# Reshaping a nanobody against a Shimia VOC family protein

The surface this nanobody covered was a spread of beta strands and the loops beside them, a mix of oily side chains, acidic groups and exposed backbone. It belongs to a VOC family protein from an unclassified Shimia, and the sequence used may be a single domain of that protein.

Target sequence: MALAALTNIITLSISVSDRHASAAWFEEKLGFTLRYHLDDVGWSELNTKTDGVILGMGEQAEPKPGNCVPVFGVEDMEAARSALEAANVRFDGPTQEIPEMVKLATFYDPDNNAFMLAQDLSSQ

Starting nanobody: QVQLVESGGGLVQAGGSLRLSCAASGFTISRLQMYWYRQAPGKEREWVAAIDSSGSSTEYADSVKGRFTISRDNAKNTVYLQMNSLKPEDTAVYYCYVPFFQPYWGQGTQVTVSA

Every structure and outcome here came from computational prediction and assessment of the interface, with nothing measured. Each design made one substitution in the parent, meaning the best design up to that point. Residues are numbered sequentially along each chain rather than by an antibody scheme.

## Design 1: F101Y

Phe101, in the binder's CDR3 loop, lay against the target's Trp43, Val71, Val102 and Leu104, with its backbone hydrogen-bonded to target Ser13. With F101Y engineered in, the target was predicted to find the nanobody a tighter partner, and this design became the parent.

Tyrosine kept the same contacts, so they do not explain the gain. Elsewhere, binder Tyr35 gained a hydrogen bond to the backbone of target Gln96, and binder Ala50 met target Pro94, hinting at a small resettling of the interface.

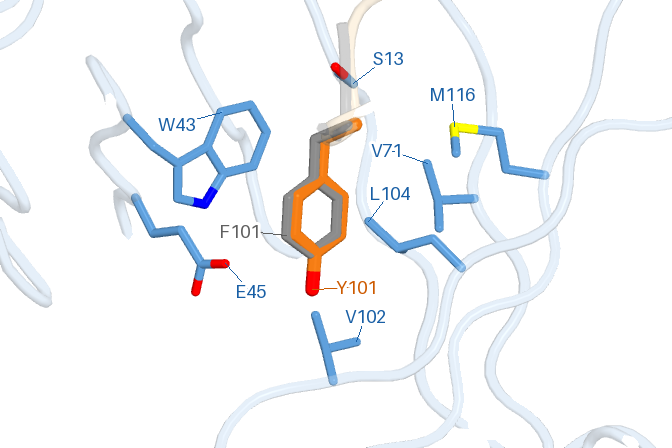
F101Y, with the old side chain in gray, the new one in orange, and target residues including Ser13, Trp43, Val71 and Leu104 in blue. Only one of the repeated predictions is pictured each time, with dashes for its possible hydrogen bonds; the description keeps to bonds found in a majority of the models.

## Design 2: Y35F

Tyr35, in the binder's CDR1, rested on target Pro94 and Gln96 and hydrogen-bonded to their backbone. By the model's reckoning, the Y35F variant was a weaker binder than the parent.

Phenylalanine preserved the packing but had no hydroxyl for the hydrogen bonds, which probably accounts for the loss.

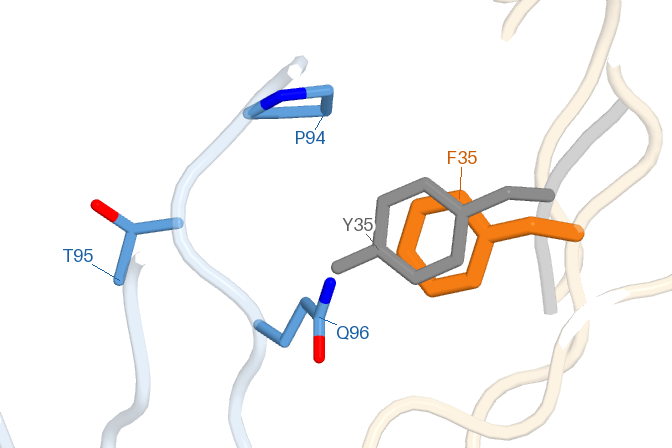
Y35F beside target Pro94, Thr95 and Gln96.

## Design 3: Y97V

In the parent, CDR3 residue Tyr97 only grazed target Asp92 and Thr106. With Y97V, the modelled complex seemed about as tightly bound, and the parent was kept.

Valine made no lasting contact with the target, while other contacts came and went. The tyrosine had apparently contributed little.

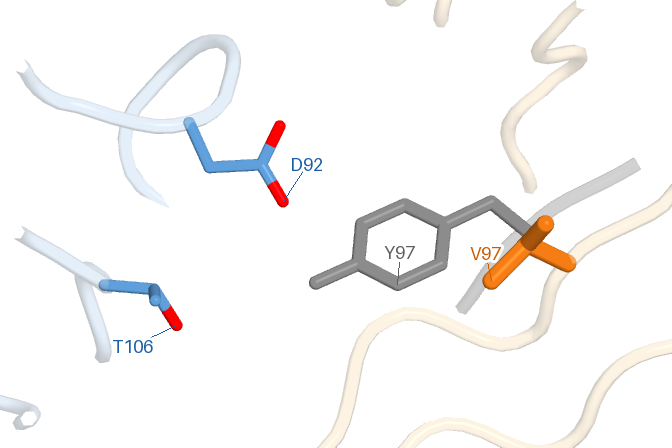
Y97V with target Asp92 and Thr106.

## Design 4: R31H

The binder's Arg31, in CDR1, formed a salt bridge with target Asp40. Here's what R31H did: it lowered predicted affinity.

Histidine lost the bridge and merely brushed target Ile98 and Pro99. Shorter and mostly uncharged at neutral pH, it was likely a poor partner for the aspartate.

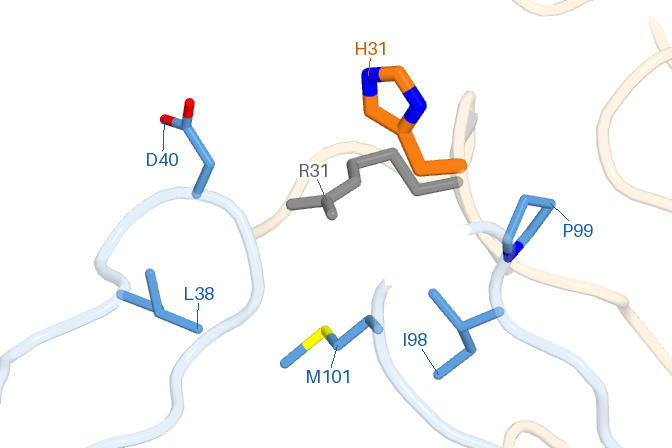
R31H near target Asp40, Ile98 and Pro99.

## Design 5: Y101W

The parent's Tyr101 occupied the hydrophobic site formed by target Trp43, Val71, Val102 and Leu104. Once Y101W was introduced, the target was expected to find the nanobody a far looser partner.

The variant could not be placed reliably on the target, leaving its contacts unknown. Tryptophan's double ring may have been too bulky for a space that accepted a single one.

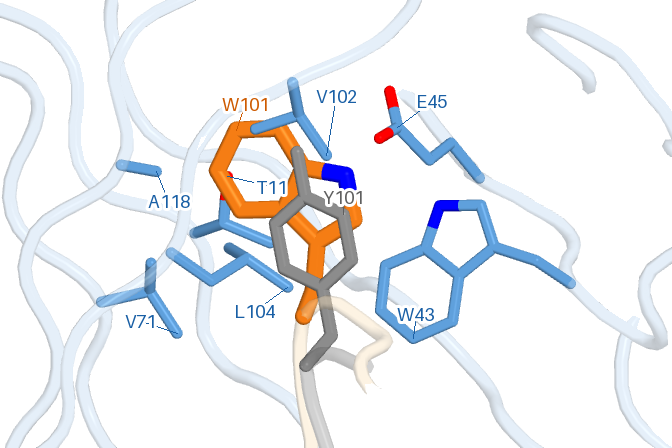
Y101W among target Trp43, Val71, Val102 and Leu104.

## Design 6: Y101I

Y101I replaced the same ring, next to target Trp43, with a short, branched side chain. The model rated this variant a much weaker binder than the parent.

No dependable binding arrangement emerged. Hydrophobicity alone seemed insufficient here, perhaps because isoleucine lacks a ring's reach and flat face.

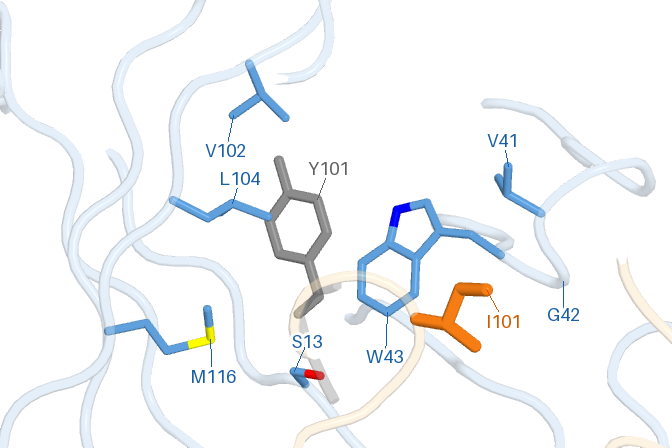
Y101I laid onto the parent's pose, with target Ser13, Trp43, Val102 and Leu104.

## Design 7: Q102R

Gln102, in the binder's CDR3, hydrogen-bonded to the target backbone at Ser13 and Asn67 and to the side chains of target Ser13 and Ser15. With Q102R, the predicted complex seemed far more loosely bound.

The binder's position was too uncertain to assign contacts. Glutamine's amide both donates and accepts hydrogen bonds, whereas arginine's longer, charged side chain only donates, so it probably could not serve this network.

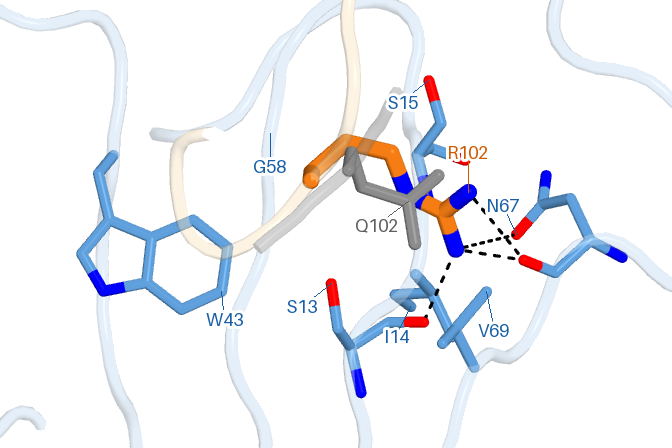
Q102R with target Ser13, Ile14, Ser15 and Asn67.

## Design 8: Y101M

Y101M swapped the binder's ring for a flexible chain at the site lined by target Trp43, Val71, Val102 and Leu104. Its computed effect was to lower affinity, though less severely than tryptophan or isoleucine had.

Methionine kept the backbone bond to target Ser13 and most of the packing, trading target Val102 for Thr11. It could plausibly bend to fit the site without filling it as well as tyrosine.

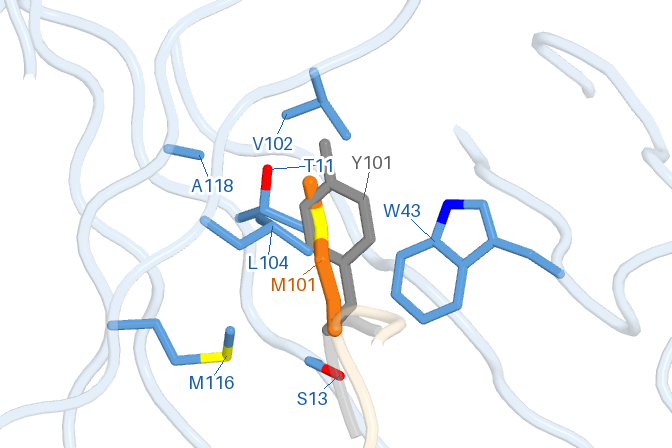
Y101M among target Thr11, Ser13, Trp43 and Leu104.

## Design 9: Q102H

Q102H put a polar ring in place of the binder's amide that linked target Ser13, Ser15 and Asn67. With this substitution built in, the target was predicted to find the nanobody a much looser partner.

As with arginine, there was no trustworthy pose. Histidine can donate and accept hydrogen bonds, so the particular reach and geometry of glutamine may have been what mattered.

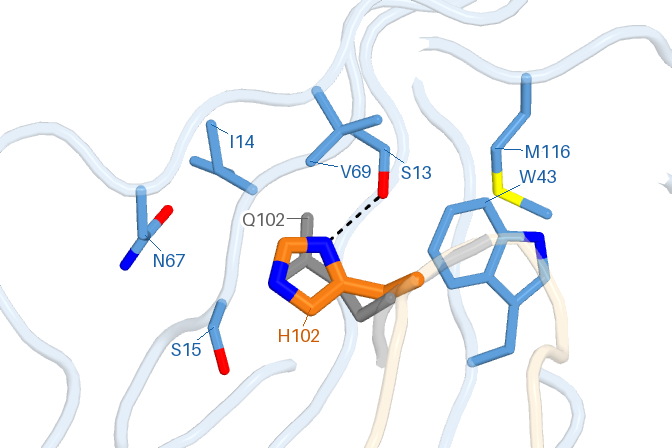
Q102H beside target Ser13, Ser15 and Asn67.

## Design 10: P103F

The binder's Pro103, in CDR3, made only glancing contact with target Gln60 and Val69. By the model's reckoning, the P103F variant was a far stronger binder, and it became the parent, carrying F101Y with it.

Phenylalanine settled against target Val69, Thr106, Ala114 and Met116. Covering this largely nonpolar patch of the strands likely outweighed the contacts with target Glu59 that were lost elsewhere.

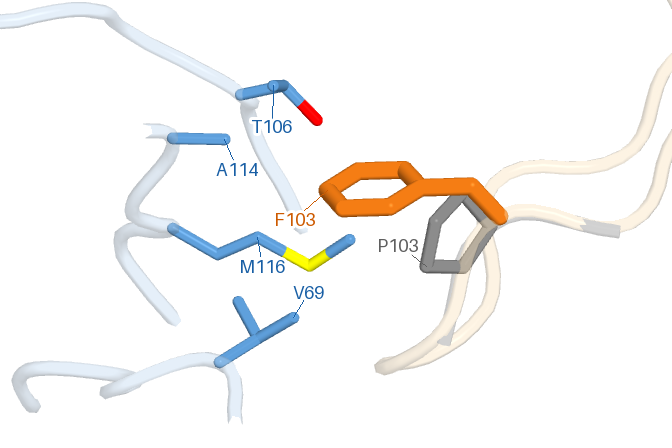
P103F with target Val69, Thr106, Ala114 and Met116.

## Design 11: Y101I

Now next to Phe103, the binder's Tyr101 still touched target Trp43, Val71, Val102 and Leu104. With Y101I in this background, the modelled complex seemed far more loosely bound.

Once more the variant had no reliable placement. The added packing at position 103 apparently could not make up for losing this ring.

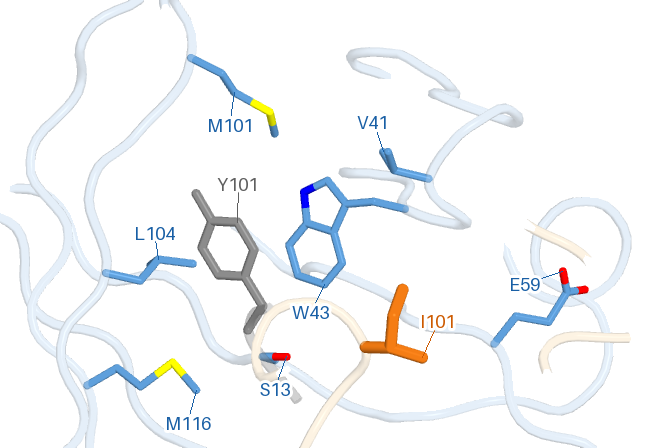
Y101I superimposed on the parent's pose, near target Ser13, Val41, Trp43 and Leu104.

## Design 12: M34R

Met34, in the binder's CDR1, had no persistent contact with the target. Here's what M34R did: it sharply lowered predicted affinity.

Arginine did not engage the target either, but its neighbours Gln33 and Tyr35 lost hydrogen bonds to the backbone of target Thr95 and Gln96, respectively. This position usually faces a nanobody's core, where a buried charge could have disturbed the residues on either side.

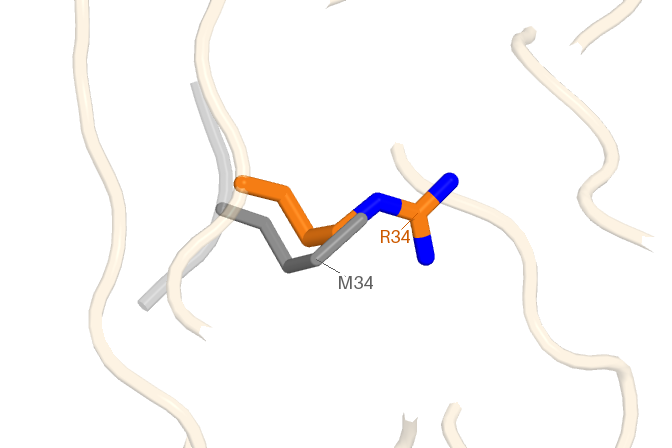
M34R, with no target residue near enough to be drawn.

## Design 13: Y104E

The binder's Tyr104, at the end of CDR3, leaned on target Gln60. With Y104E engineered in, the target was expected to find the nanobody a far looser partner.

The prediction gave no convincing pose to explain why. Lost aromatic packing is one possibility, and repulsion from nearby target Glu59 is another.

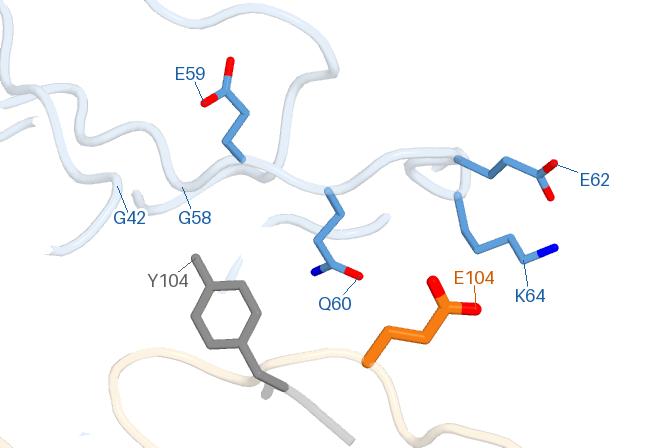
Y104E laid onto the parent's pose, beside target Gly58, Glu59 and Gln60.

## Design 14: F103I

The parent's Phe103 covered target Val69, Thr106, Ala114 and Met116. The model judged the F103I variant a much weaker binder than the parent.

Isoleucine made a backbone hydrogen bond to target Gln60 but gave up that packing. Like proline, it was probably too short to span the patch.

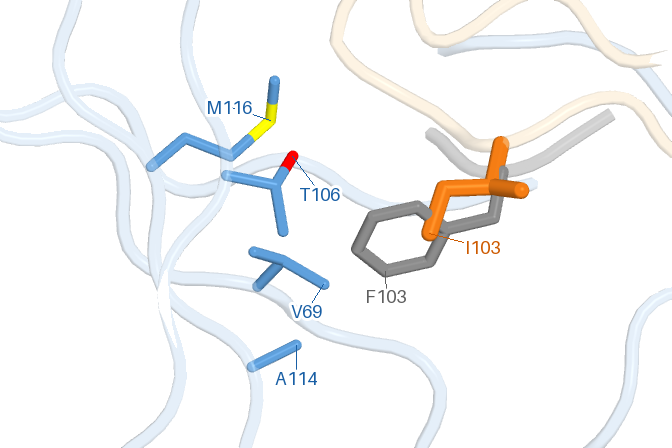
F103I with target Val69, Thr106, Ala114 and Met116.

## Design 15: R31N

In this parent, Arg31 paired with target Asp40 and also lay against target Ile98. With R31N, the computed complex seemed much more loosely bound.

Asparagine only skimmed target Ile98 and Pro99. Taken with the histidine result, this suggested that polarity was no substitute for arginine's length and positive charge.

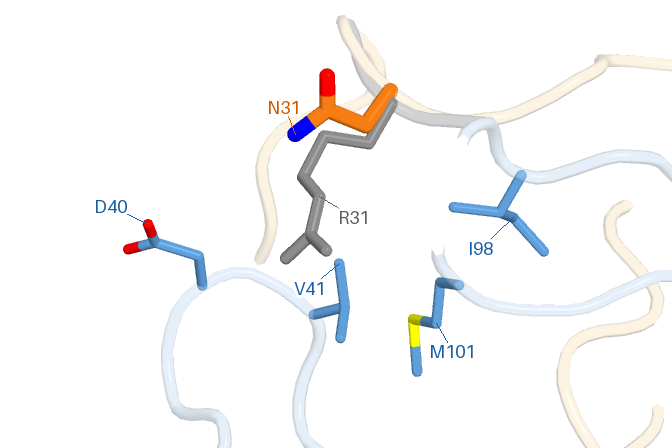
R31N near target Asp40, Val41 and Ile98.

## Design 16: L32M

Leu32, in the binder's CDR1, sat against target Ile98. The effect of L32M was to raise predicted affinity, and it joined F101Y and P103F in the parent.

Methionine contacted target Val41 instead. Its unbranched chain may have fitted this hydrophobic area more comfortably, although the change of partner alone does not explain the gain.

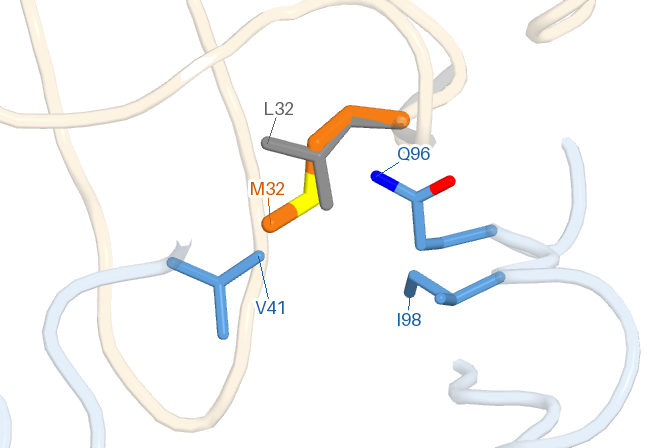
L32M with target Val41, Gln96 and Ile98.

## Design 17: Y35F

The binder's Tyr35 still lay on target Pro94 and Gln96 and bonded to their backbone. With Y35F introduced into this parent, the target was predicted to find the nanobody a far looser partner.

Again the packing survived and the hydrogen bonds vanished, while binder Gln33 shifted its bond from the backbone of target Thr95 to Glu97. The same pattern in two backgrounds strengthened the case for the hydroxyl.

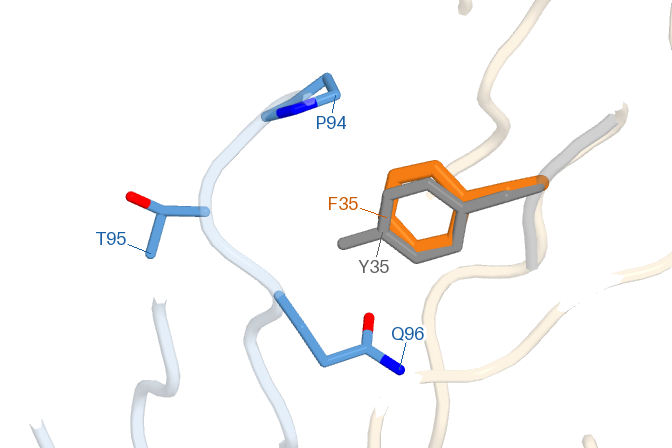
Y35F alongside target Pro94, Thr95 and Gln96.

## Design 18: Y35K

Y35K put a flexible hydrogen-bond donor where the binder's tyrosine had met target Pro94 and Gln96. By the model's reckoning, this variant was a far weaker binder than the parent.

Lysine bonded to the backbone of target Pro94 but lost the packing and the bond to Gln96. The position appeared to need a ring and a polar tip together.

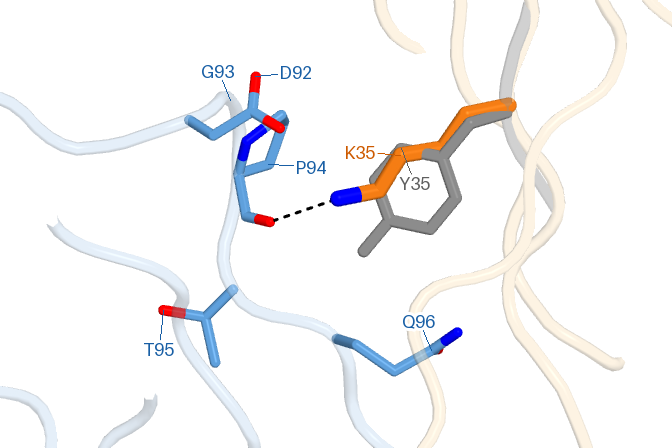
Y35K beside the target stretch from Asp92 to Gln96.

## The final nanobody

The best design overall was design 16, combining L32M, F101Y and P103F. It was predicted to bind far more strongly than the starting nanobody, and its interface was modelled with confidence.

Final sequence: QVQLVESGGGLVQAGGSLRLSCAASGFTISRMQMYWYRQAPGKEREWVAAIDSSGSSTEYADSVKGRFTISRDNAKNTVYLQMNSLKPEDTAVYYCYVPFYQFYWGQGTQVTVSA

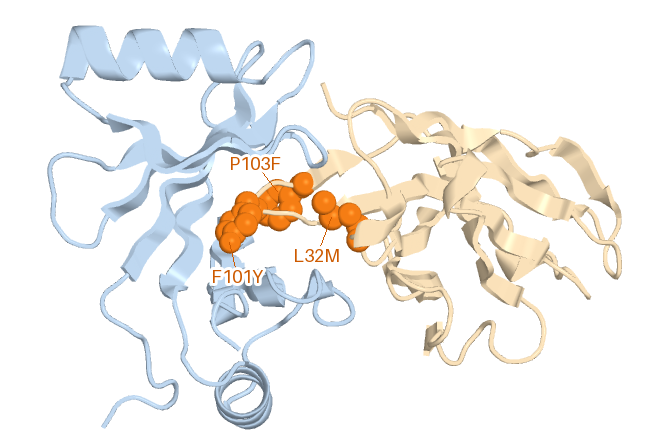
The whole final complex, with the target in pale blue, the binder in pale orange, and the L32M, F101Y and P103F side chains as orange spheres.

## What this target wants from a binder

The predictions favored a CDR3 that laid aromatic rings on the target's strands. At binder position 101, tyrosine suited the site around target Trp43 best, ahead of phenylalanine and methionine, while tryptophan and isoleucine fared very poorly. At binder position 103, phenylalanine reached the patch around target Val69 and Met116 and brought the largest predicted gain. Between those rings, the models preferred glutamine at 102 for bonding to target Ser13, Ser15 and Asn67, and just beyond them, tyrosine over glutamate at 104.

In CDR1, they favored arginine at 31 to pair with target Asp40, methionine at 32 against target Val41, and tyrosine at 35 to provide both packing and hydrogen bonds at target Pro94 and Gln96.

Binder position 97 tolerated valine, but a lack of target contacts did not make position 34 safe for arginine. The predictions argued against putting charge in the likely core, giving up the salt bridge, or choosing a side chain that kept only part of what the original did.